Side chain substitutions in a minibinder against a bacterial DUF4439 domain-containing protein

Target, the DUF4439 domain-containing protein (possibly a single domain of it): MTGTDALQTTLAAEHAAVWIYGVLGGQTSQSSQPALYDAVTTAYVTHRSRRDQLVRWVRDADEVPVAAEVAYELPNAARTPAELKAIGLQVEQRCAAAYADLVGRTTEDERAWGVNALVESAVRQLDFDGDPTDLPGIDA

Starting minibinder, 82 residues: SILKREYKLLEKLKDIPEWVEFALTAAVRVQILLNKGAKENKDKELKEVADEYAEELKEQIKKYKSKLPPEVVIELLKKLEN

Modelled complex:
Amino acid sequence: MTGTDALQTTLAAEHAAVWIYGVLGGQTSQSSQPALYDAVTTAYVTHRSRRDQLVRWVRDADEVPVAAEVAYELPNAARTPAELKAIGLQVEQRCAAAYADLVGRTTEDERAWGVNALVESAVRQLDFDGDPTDLPGIDA
Amino acid sequence: SILKREYKLLEKLKDIPEWVEFALTAAVRVQILLNKGAKENKDKELKEVADEYAEELKEQIKKYKSKLPPEVVIELLKKLEN
């Protein structure tokens, strides 16, 4: 397993995140839920930026970036604030796990960037009612 | 330090005590994960990263200790010793 494989696996996770947050943005009312709307739109911008960085690194390694899937499944109907928060939480938990894996399989700039992304995804779970003691990790 | 950039997120949260506690707890959990991974894989570079992160987290915990319950401060600093 190479460092480029880790970048590609993480890129696949970010493709899903961008798509899902796009859906959440459309389902979140800025007037009714201004804090959740701000969290969702901020997360959307963040995940797009991460996707673009991963694409750049994969291309710099002379690899073809993995494409996004045609569609992604949501775990609920994405209608209520609680449902929207549950989706955001799941996305950030999956991204945190992906970045923990990336950190273990890269070095130098990719590792440092991965640590920052991991911390950011861990803390972002608080916007979605996450519990920091439930963060994905390798405690087992 | 390679890790200075990651604390910009924590600075944005500084004015909300509940978020400061949660953010520092999450960051300490990440450090524990990095340290464990470095030891298990005998990865010297990751160990250096984990150690630098631990020192910077100690500074952040001390910086924000007035916004934290004293028992939380003690617990977080203790976790960074291991």

The site is a mostly helical stretch near the target's C-terminus, together with the loops on either side. Its middle is nonpolar, formed by target Val115, Leu118, Val119, Val123 and Leu126, with the charged Arg111 and Asp139 toward the edges. In the starting design, binder helix 2 lies across this surface, flanked by helices 1 and 3. All structures here are computed, and every statement about binding comes from a prediction rather than a measurement.

Each step makes a substitution in the working design, meaning the best variant so far, and is judged against it. Substitutions always refer to the binder.

Step 1. L9I, in helix 1, is predicted to be beneficial. Leu9 rests against target Val123, whereas Ile9 only grazes Val123 and Glu120. Elsewhere, binder Leu33 picks up a contact with target Ile138. The lighter contact at position 9 does not explain the gain by itself, so the branched side chain may help by letting the binder sit a little differently. L9I is carried forward.

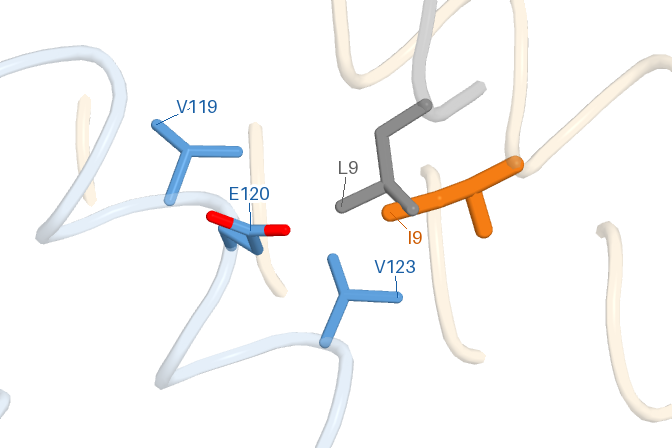
L9I near target Val119, Glu120 and Val123, with the old side chain in gray, the new one in orange and target residues in blue. Dashes in these pictures mark polar contacts in a single prediction; some don't hold up in repeat predictions, and the text doesn't count them.

Step 2. L46P, in helix 3, is predicted to be severely damaging. Leu46 lies against target Arg111, the residue that binder Asp43 and Glu45 engage through salt bridges in the starting design. With proline, the binder can no longer be placed reliably on the target. Losing leucine's fit at this edge is a likely cause, and proline, which has no backbone NH to donate, may also disturb the helix.

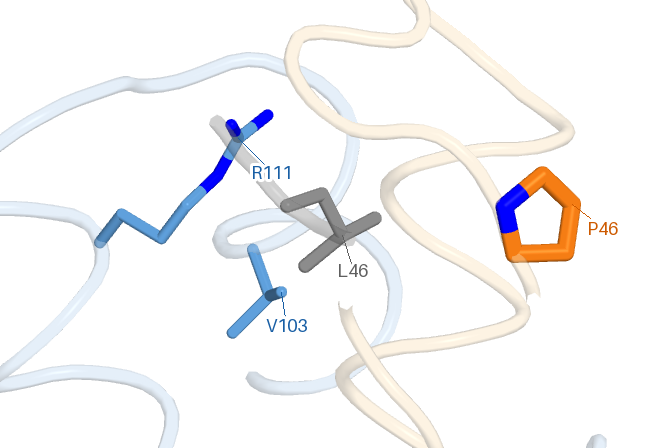
L46P laid onto the earlier design's pose, with target Val103 and Arg111.

Step 3. P69N gives a much poorer predicted binder. Pro69 sits in a loop and makes no consistent contact with the target, yet the asparagine variant has no convincing binding mode. The contacts do not explain this. One possibility is that proline's rigidity helps the loop hold the binder's helices in position.

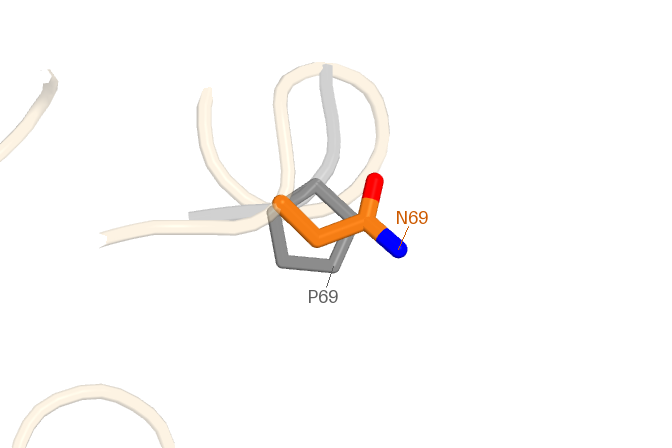
P69N, with no target residue near enough to be drawn.

Step 4. Y53M, in helix 3, is predicted to be strongly advantageous. Tyr53 presses on target Val119, while Met53 makes only glancing contact with Val115 and Val119. Binder Phe22 also gains a contact with target Gln125. A slim, flexible, nonpolar side chain may suit these valines better than a rigid ring with a hydroxyl, leaving helix 2 room to settle. Y53M joins L9I in the working design.

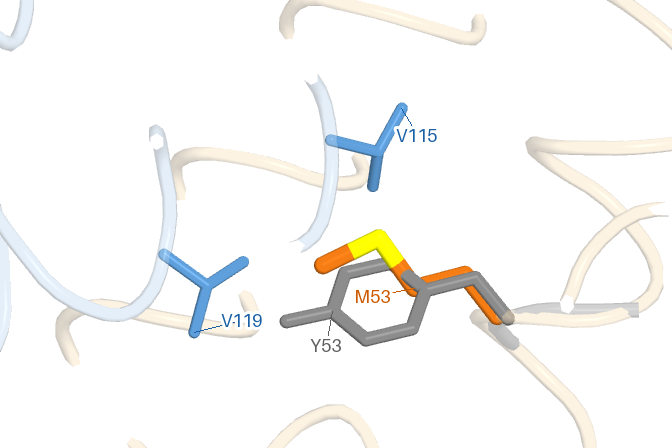
Y53M beside target Val115 and Val119.

Step 5. L46Q is predicted to be highly deleterious. The packing of Leu46 against target Arg111 gives way to a complex with no dependable arrangement. Glutamine is comfortable in helices, so backbone disruption alone is unlikely to account for this position's sensitivity. More probably, its polar amide cannot reproduce the way leucine fits against the arginine.

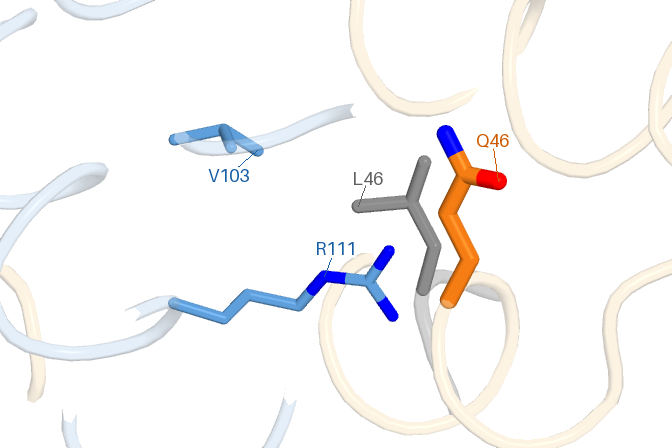
L46Q superimposed on the earlier design's pose, next to target Val103 and Arg111.

Step 6. With L34Y, in helix 2, the design is a far poorer predicted binder. Leu34 nestles against target Val103 and Val115, an aliphatic side chain on an aliphatic patch, and the tyrosine variant finds no well-defined position on the target. The space is probably too tight for the ring, or too nonpolar for its hydroxyl.

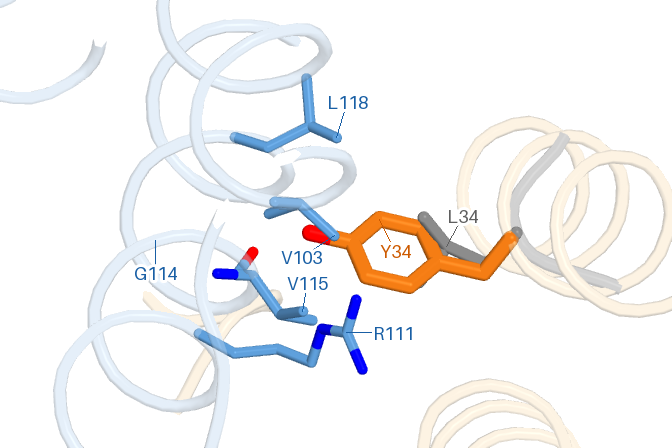
L34Y laid onto the earlier design's pose, among target Val103, Arg111, Gly114, Val115 and Leu118.

Step 7. L10V, in helix 1, is predicted to be very damaging. Leu10 has no persistent contact with the target, but with valine the placement of the whole binder becomes uncertain. No lost contact at this position accounts for that. Valine is shorter and less favorable in helices, so it may weaken the binder's own structure behind the interface.

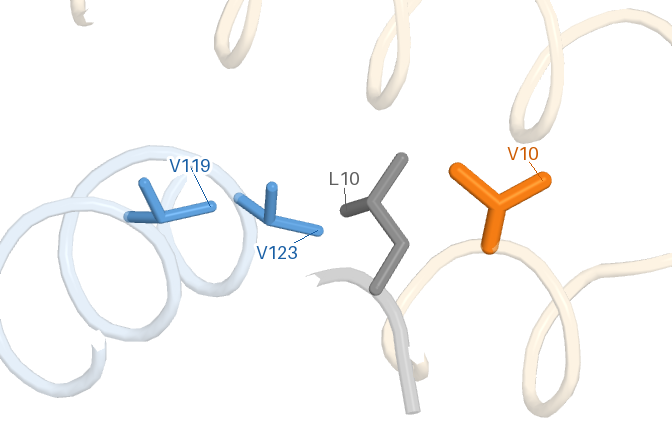
L10V overlaid on the earlier design's pose, with target Val119 and Val123.

Step 8. L46I is predicted to be strongly deleterious. Where leucine leans on target Arg111, its isomer leaves the binder without a credible docked position. Isoleucine is just as large and nonpolar, but it branches closer to the backbone. Taken with the proline and glutamine results, this suggests that position 46 depends on leucine's particular shape. Leu46 stays.

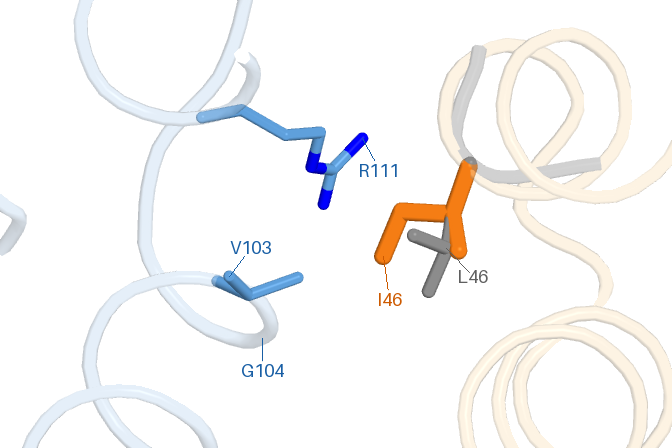
L46I laid onto the earlier design's pose, near target Val103, Gly104 and Arg111.

Step 9. E18I, in helix 2, makes a much poorer predicted binder. Glu18 only brushes target Leu126, and Ile18 keeps no regular contact with the target, so the nearby leucine does not become a packing partner. Such a small contact change does not explain so large a drop. The position may be mostly exposed to solvent, where a charged, helix-friendly residue is more at home.

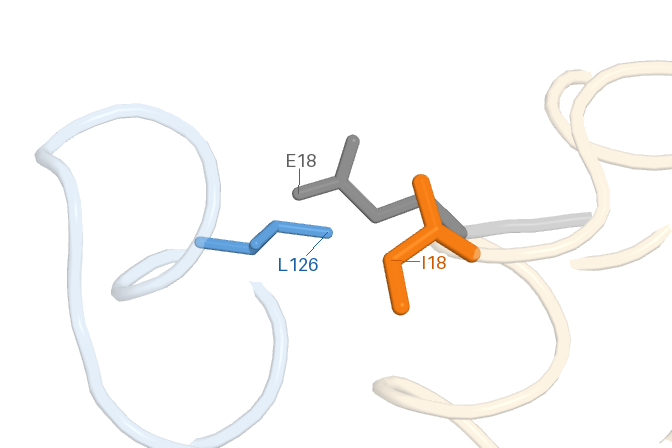
E18I beside target Leu126.

Step 10. Y7N, in helix 1, is predicted to be severely damaging. Tyr7 does not consistently touch the target, yet the asparagine variant cannot be docked with any certainty. Again the interface contacts offer no explanation. The ring may support the binder's fold, and asparagine is also a relatively poor helix former.

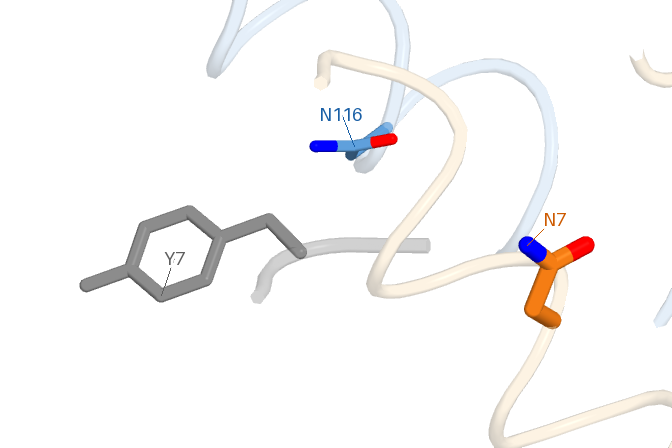
Y7N superimposed on the earlier design's pose, with target Asn116.

Step 11. F22S, in helix 2, is predicted to be highly deleterious. Phe22 fits where the target helix runs into the following loop, touching Val123, Gln125 and Leu126 in the helix and Gly130, Asp131 and Pro132 in the loop. With serine, no reliable complex emerges. The ring probably acts as an anchor, filling a broad recess that a small polar side chain would leave empty.

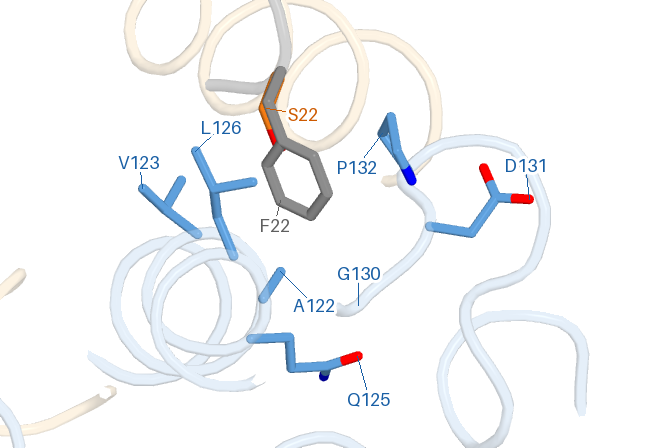
F22S laid onto the earlier design's pose, with target Ala122, Val123, Gln125, Leu126, Gly130, Asp131 and Pro132.

Step 12. A26V, one turn further along helix 2, yields a far poorer predicted binder. Ala26 sits against target Ala122. Val26 keeps that contact and reaches target Val123 and Pro132 as well, but binder Phe22 loses its contact with target Gln125. Facing alanines let helices approach closely, so valine's extra bulk may wedge them apart and shift Phe22. A side chain can touch more of the target and still spoil the overall fit.

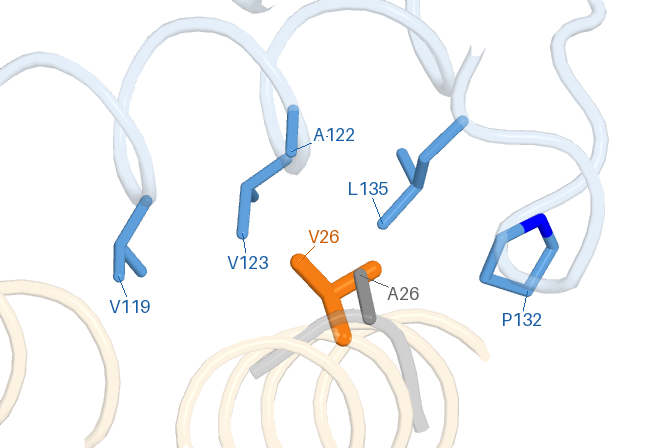
A26V among target Val119, Ala122, Val123, Pro132 and Leu135.

Step 13. L10F is predicted to be neutral. Neither leucine nor phenylalanine makes lasting contact with the target from this position. Set beside L10V, the result suggests that the binder needs a reasonably large nonpolar residue here for its own packing, with some freedom in shape. The working design keeps Leu10.

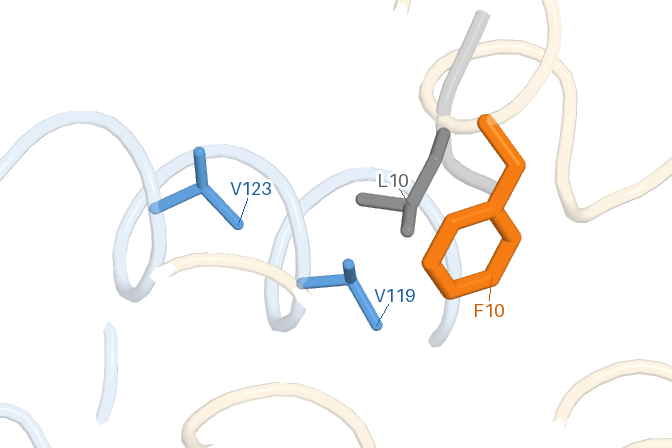
L10F, with target Val119 and Val123.

Step 14. E6F, in helix 1, is predicted to be advantageous. Glu6 touches target Asn116 in the starting design but has no stable partner in the working design. Phe6 lies on target Val119 and Val123, and binder Lys4 and Arg5 gain backbone hydrogen bonds to target Asn116. The ring presumably covers the valines better than a carboxylate can, and may seat the start of helix 1 where those bonds can form. E6F is carried forward with L9I+Y53M.

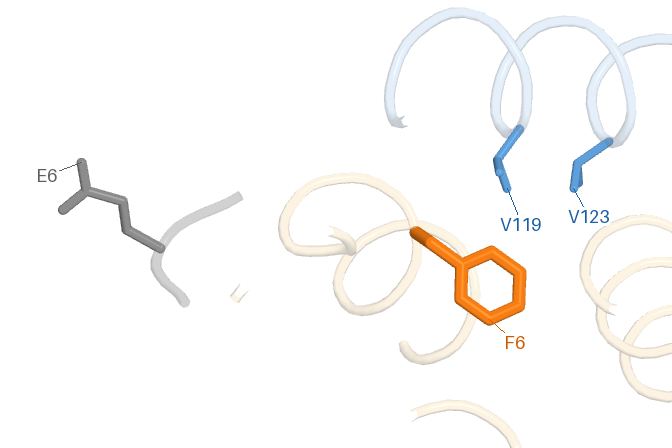
E6F with the old binder laid onto the new pose, beside target Val119 and Val123.

Step 15. G37M, in helix 2, gives a better predicted binder. Gly37 has no side chain and no sustained contact with the target, whereas Met37 lightly touches target Ala100, Val103 and Gly104. These small or nonpolar residues are plausible partners for a flexible methionine. Since the contact is faint, some of the gain may instead come from steadying the helix by replacing glycine. G37M enters the working design.

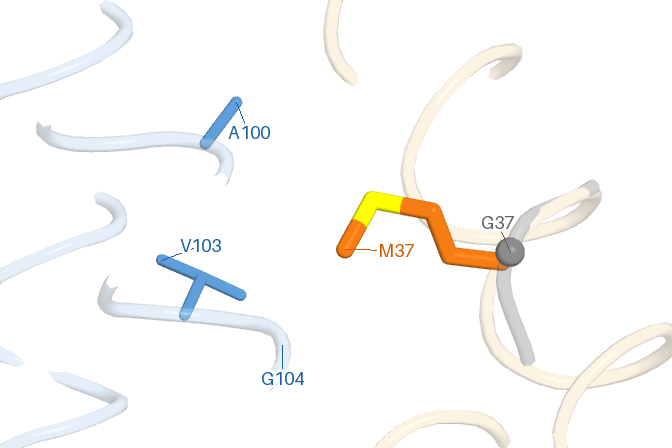
G37M near target Ala100, Val103 and Gly104.

Step 16. L33Y, in helix 2, is predicted to be tolerated, with essentially no change. Leu33 contacts target Ile138, and Tyr33 keeps that contact while extending to target Ala100. Binder Ile2 also gains packing against target Ala112, as does binder Met53 against target Val115. The added contacts bring no clear predicted benefit, perhaps because leucine already covers the part of this surface that matters. The substitution is not kept.

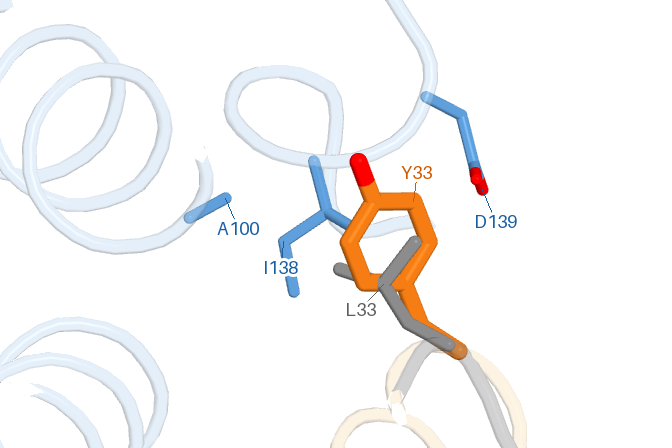
L33Y with target Ala100, Ile138 and Asp139.

Step 17. L33F is predicted to be neutral. Like tyrosine, phenylalanine adds target Ala100 to the existing Ile138 contact, and here binder Met37 settles more firmly on target Gly104. The similar outcomes of the two rings suggest that there is spare room at this position and that the hydroxyl matters little. Leu33 remains.

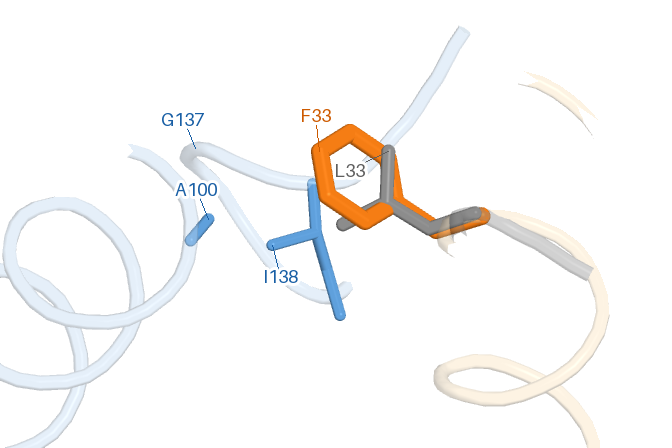
L33F with target Ala100, Gly137 and Ile138.

The best design of the series is the one from step 15, E6F+L9I+G37M+Y53M. It is a far better predicted binder than the starting design, and its interface is modelled with confidence.

Final sequence: SILKRFYKILEKLKDIPEWVEFALTAAVRVQILLNKMAKENKDKELKEVADEMAEELKEQIKKYKSKLPPEVVIELLKKLEN

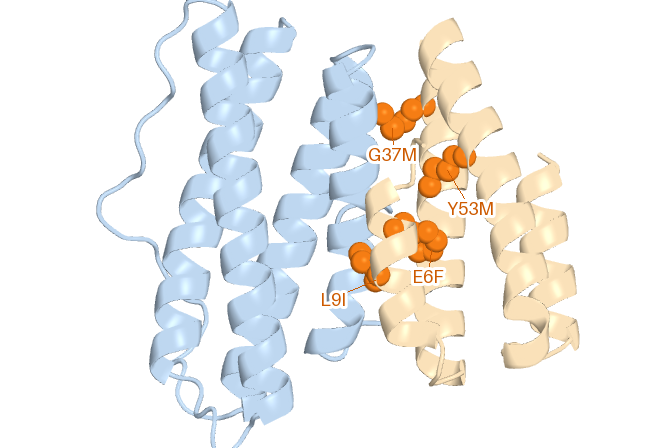
The whole final complex, with the target in pale blue, the binder in pale orange and the side chains of E6F+L9I+G37M+Y53M as orange spheres.

For this target, the predictions favor a closely fitted nonpolar face built around binder helix 2. That means a large ring at position 22 for the recess between target Leu126 and Pro132, a small alanine at 26 opposite target Ala122, and leucine at 34 against target Val115. Binder Val30 covers target Leu118 and Val119, although no alternative is tested there. Position 33, beside target Ile138, accepts leucine, phenylalanine or tyrosine about equally, and methionine is preferred to glycine at 37.

On the flanking helices, the predictions favor phenylalanine at 6 over target Val119 and Val123, isoleucine at 9, methionine rather than tyrosine at 53, and specifically leucine at 46 against target Arg111. Polar contacts line the rim of the final model. Binder Asp43 and Glu45 pair with target Arg111, binder Arg29 with target Asp139, and binder Arg5 with target Glu120, while the binder's N-terminal backbone hydrogen bonds to target Asn116. These charged binder residues are not varied, so their individual worth is unknown.

The predictions disfavor added bulk at 26 or 34, a small polar residue at 22, and even a conservative replacement of Leu46. They also argue for care at binder positions with little or no target contact: keep Tyr7, Glu18, Pro69 and a large nonpolar residue at 10, which may help the binder hold the shape that this surface needs.